Shaping a small helical binder for a fructose-specific EIIA protein

The target is a putative fructose-specific EIIA component of a phosphotransferase system from Nocardioides, or possibly one domain of it. Its site combines a helix bearing exposed nonpolar side chains with neighboring loops, a strand and several arginines.

Target sequence: MTDEQQPVTTPDLVDLHCEATDQSTVVDALLGLLEGAGRLRDADACRTDLMAREAIGSTVIPGGVAIPHARTAGVDVPTVAVLRLSEPVAWSAGAGPVDVVLGLFTPAGDSDGYLKLLAALTRSVVARLPRDLRDAGSAREAAAMVQRGVGKL

The starting binder, 90 residues long: MSEEEFIEKLYKALMRALKNPNSEEMKEVVEELRKEAKRLRKKYEKSDDPEIKRKIRKQLRQIAQVLLELMEIFGVEDEELIEEIKKLQQ

Nothing here has been tested at the bench, so all structures and effects on binding are computed. The binder meets the target with its first and third helices. Each step mutates the running best, initially the starting design, and is judged against it.

We begin with E8T+Q62N. Binder E8 forms a salt bridge with target R53 and a hydrogen bond with Y114, while binder Q62 bonds to target D112 and rests against L115. Carrying these mutations, the binder is probably weaker. It has no reliable modelled placement, though shorter side chains may simply fall short of their partners.

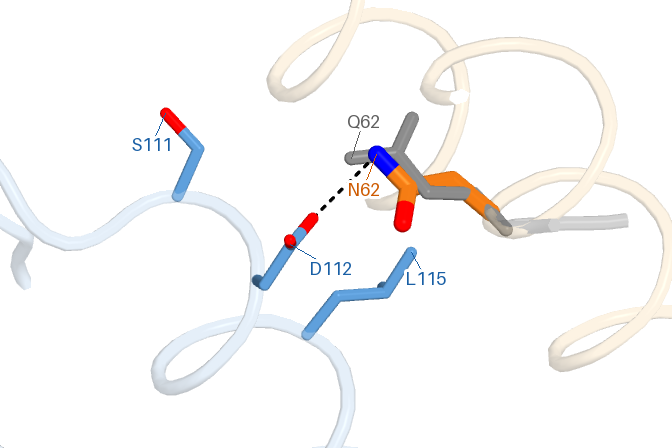
Q62N near target S111, D112 and L115, with the old side chain gray, the new one orange and target residues blue. These views use one predicted model apiece and draw its polar contacts as dashes; only those that persist from model to model count as bonds in the text.

Next is E8K+K19V+Q65M. Besides E8, this alters binder K19, which grazes target V60 and P62, and binder Q65, which lies against target K116. Predicted binding drops, and the pose is uncertain. A lysine facing target R53 could be repelled, but the mutations cannot be separated.

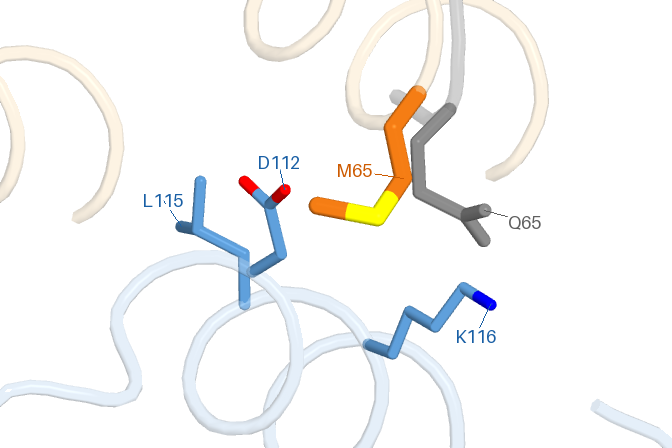
Q65M beside target D112, L115 and K116.

In L14Y+E69G+E72D, the original leucine touches target A119 and T122, both glutamates pair with target R123, and E69 also meets A119. The computed verdict is strongly unfavorable, with no dependable pose. Tyrosine may crowd the interface, and glycine both removes a salt bridge and tends to destabilize helices.

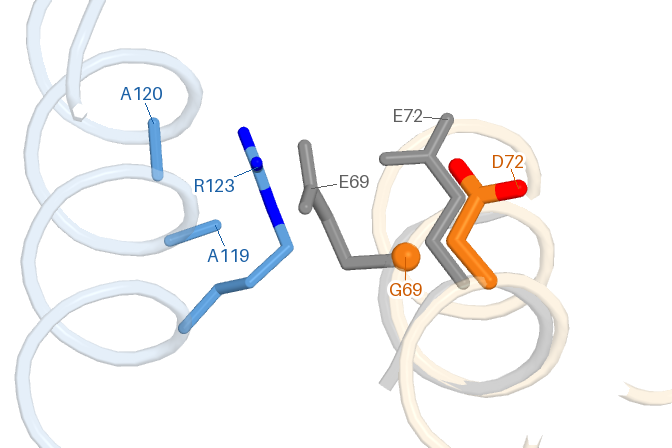
E72D and E69G near target A119, A120 and R123, overlaid on the earlier design's pose.

K58A removes a third-helix lysine that hydrogen-bonds to target S111. This binder probably holds about as well as the running best, which stays. The alanine makes no lasting contact, while binder Q65 picks up target L115. The lysine's bond appears dispensable.

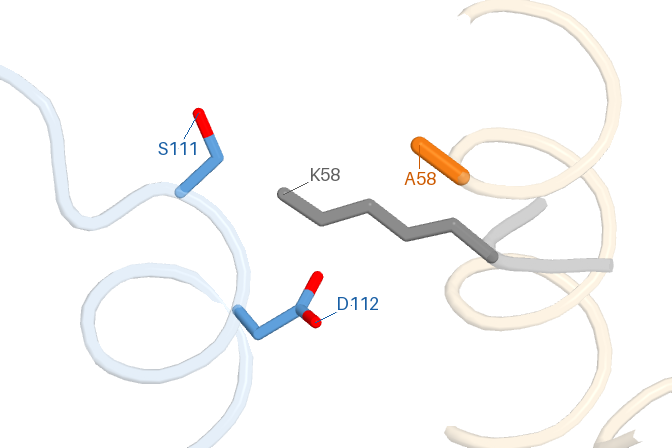
K58A beside target S111 and D112.

M15Q+Q65D changes the binder's contacts with target I61 and K116, respectively. Binding falls, according to the model, and no clear pose emerges. Aspartate might seem a natural partner for K116, but any gain could be outweighed by losing the nonpolar methionine against I61.

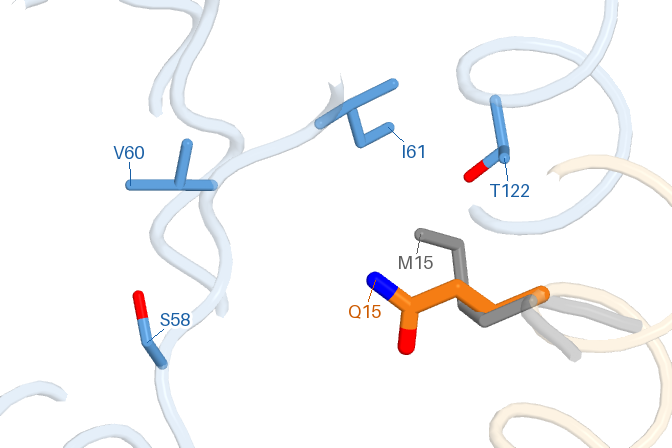
M15Q among target S58, V60, I61 and T122.

L18E+V66A replaces a leucine lying against target T122 and V126 and a valine touching target L115. The predicted effect is very unfavorable. The model cannot place this variant with confidence, but putting a charge on one nonpolar contact while shrinking another is plausibly costly.

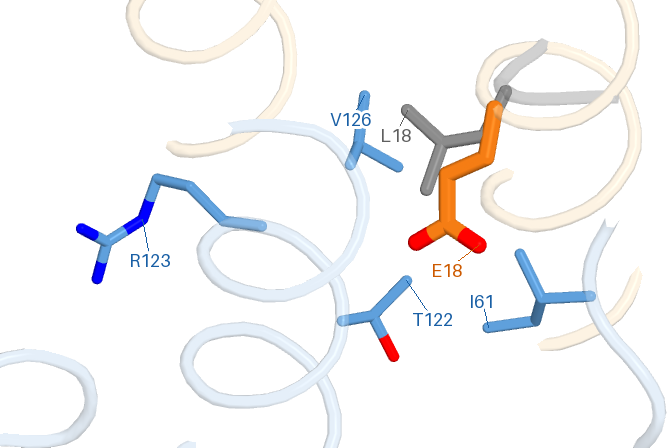
L18E near target I61, T122, R123 and V126, overlaid on the earlier design's pose.

I7F+L10K+L18I alters the first helix, where I7 meets target S111, Y114 and L115, L10 meets L115, and L18 meets T122 and V126. The resulting binder is probably much weaker, and its position is unresolved. Burying lysine against L115 is one suspect, and the bulk of phenylalanine another.

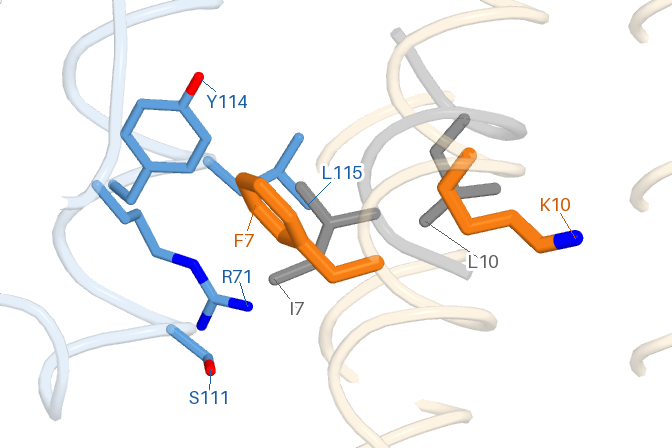
I7F and L10K near target R71, S111, Y114 and L115.

E8K+K58E reverses the charges of the binder residues bonded to target R53 and Y114, and to S111. Modelled binding declines, again without a trustworthy pose. Since binder position 58 tolerates alanine, suspicion falls on E8K, although glutamate at 58 could carry its own cost.

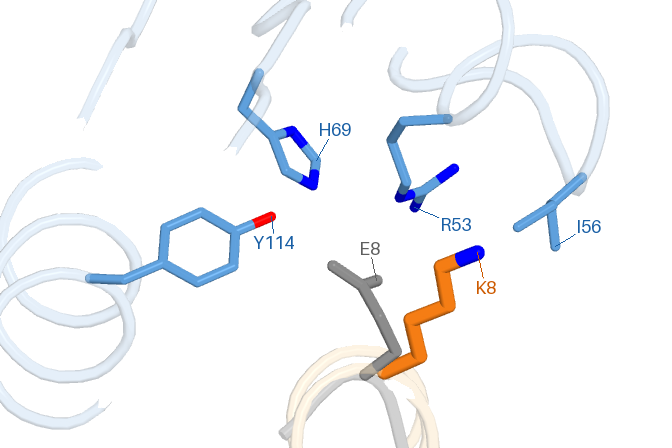
E8K near target R53, I56, H69 and Y114, overlaid on the earlier design's pose.

Y11D+Q65L replaces a tyrosine resting against target H69 and L118, along with the glutamine beside target K116. The prediction is strongly favorable, and this becomes the running best. Binder D11 keeps the tyrosine's neighbors, forms a salt bridge with target R53 and hydrogen-bonds to H69 and Y114. Binder L65 covers target L115 as well as K116. Elsewhere, binder E8 and K12 reach target I56 and binder L14 reaches L118, while L18 loses V126. A compact acid seems to suit this polar cluster, and leucine the nonpolar patch, though their shares of the gain are unknown.

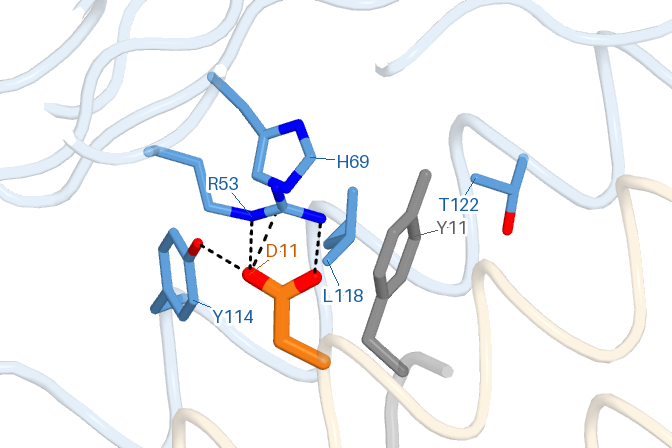
Y11D among target R53, H69, Y114, L118 and T122.

K19N changes a lysine that now hydrogen-bonds to the backbone of target S58. With it, the binder is probably stronger, and the mutation is kept. Asparagine bonds to the backbone of both S58 and V60, and binder P21 settles against target P62. An amide can both donate and accept hydrogen bonds, which likely suits an exposed loop backbone.

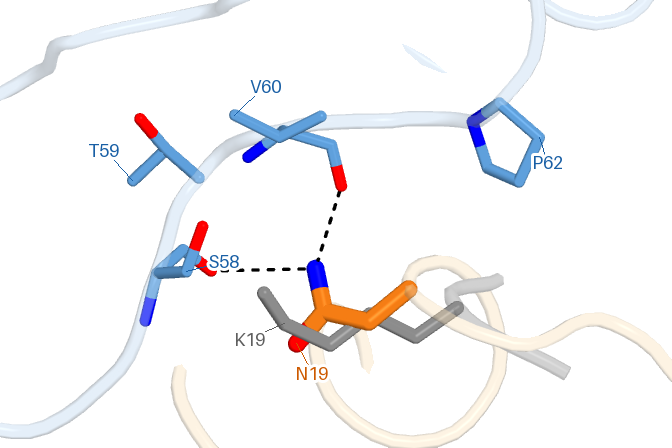
K19N alongside target S58, T59, V60 and P62.

E4K+E72R swaps two glutamates that at this stage only brush target R71 and R123, respectively. Computed binding holds about steady, so neither mutation is kept. K4 remains marginal, and R72 lies against R123 despite their like charges. These positions may be exposed enough for water to soften the repulsion.

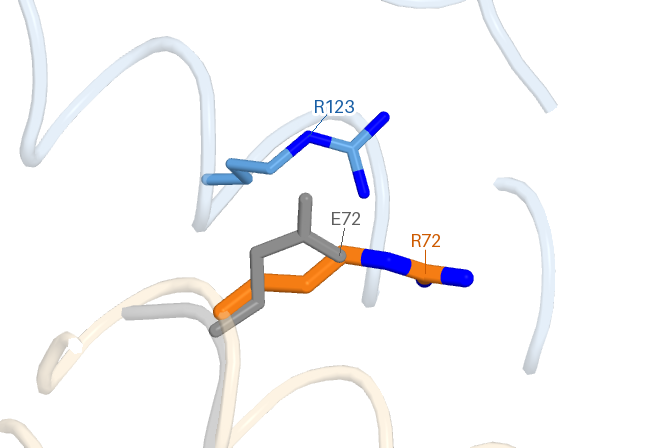
E72R next to target R123.

I7V+P21M trims the isoleucine against target S111, Y114 and L115 and replaces the loop proline touching target P62. The model's call is favorable, and both carry forward. V7 retains those contacts and adds target R71, while M21 spans P62 and V126. The longer methionine may help by extending nonpolar coverage, but it is not tested alone.

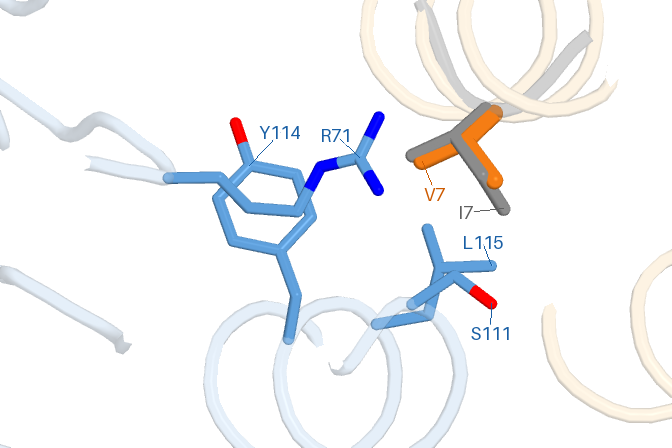
I7V among target R71, S111, Y114 and L115.

In E8D+K12V+E69T, the first two original residues touch target I56, and E69 meets target A119 and pairs with R123. This binder is probably stronger and takes over as the running best. D8 forms a salt bridge with target R71, V12 stays against I56, and T69 keeps A119 while hydrogen-bonding to R123. Binder E72 now pairs with R123, and binder I73 gains target T122. The benefit may come from a better division of labor, with acids facing arginines and valine facing isoleucine.

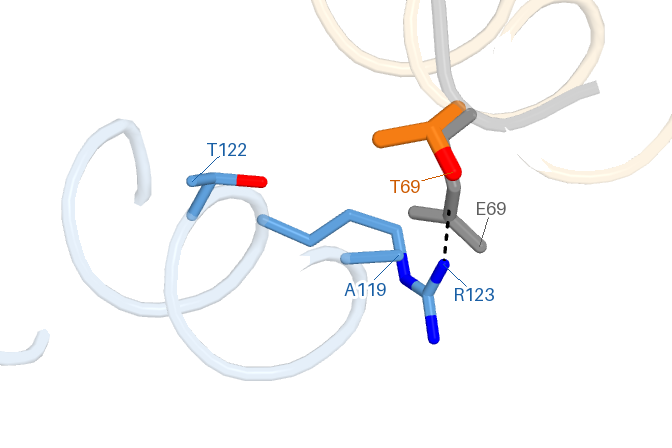
E69T near target A119, T122 and R123.

D11V+L18N+T69Q alters the aspartate bonded to target R53, H69 and Y114, the leucine against I61 and T122, and the threonine meeting A119 and R123. Predicted binding drops sharply. V11 touches only Y114 and L118, N18 loses I61, and Q69 merely skims the target. Binder V7 also loses most of its contacts, despite small gains elsewhere. Dismantling the polar network likely explains part of the fall.

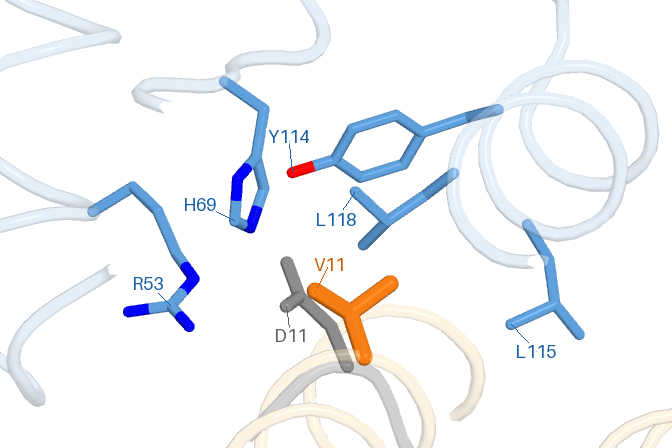
D11V among target R53, H69, Y114, L115 and L118.

D11Q+L65A changes the same aspartate, plus the leucine covering target L115, K116 and A119. The computed effect is unfavorable. Q11 still hydrogen-bonds to target R53 and H69 but lacks the salt bridge and the Y114 bond, and A65 makes no stable contact. Both lost charge and lost nonpolar surface could matter.

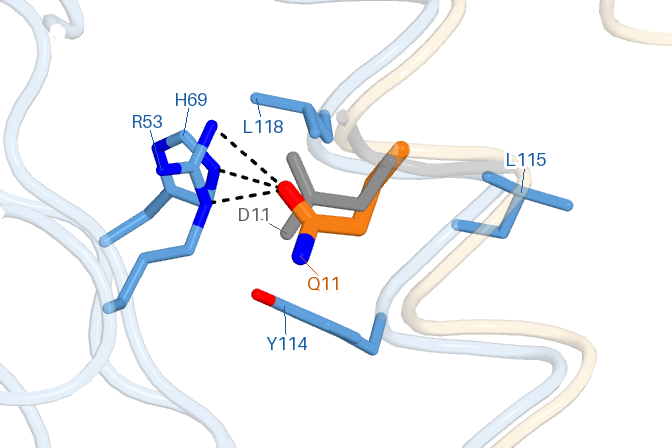
D11Q among target R53, H69, Y114, L115 and L118.

The best design overall carries I7V+E8D+Y11D+K12V+K19N+P21M+Q65L+E69T. It is predicted to bind far better than the start, with a confidently modelled interface.

Its sequence: MSEEEFVDKLDVALMRALNNMNSEEMKEVVEELRKEAKRLRKKYEKSDDPEIKRKIRKQLRQIALVLLTLMEIFGVEDEELIEEIKKLQQ

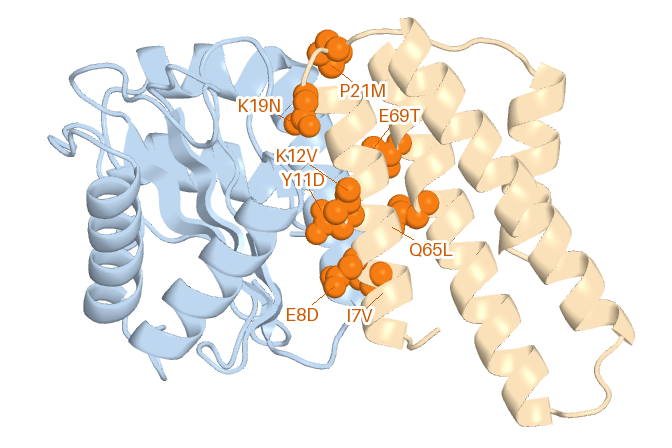
The final complex, with the target pale blue, the binder pale orange and side chains that differ from the start as orange spheres.

For this target, the predictions favor a nonpolar face with a few well-placed polar groups. Binder V7, L10, L14, L18, L65 and I73 cover the target helix from Y114 to V126, while V12, M15 and M21 meet target I56, I61 and P62. Among polar contacts, the models favor aspartate at binder 11 for target R53, H69 and Y114, aspartate at 8 for R71, asparagine at 19 for the loop backbone, and threonine at 69 for R123. Binder positions 4, 58 and 72 look more forgiving.

The predictions argue against lysine at binder 8 or 10, polar residues at 15 or 18, large aromatics at 7 or 14, and cutting 65, 66 or 69 down to alanine or glycine. Those warnings all come from combined mutations, so each is a lead to test individually.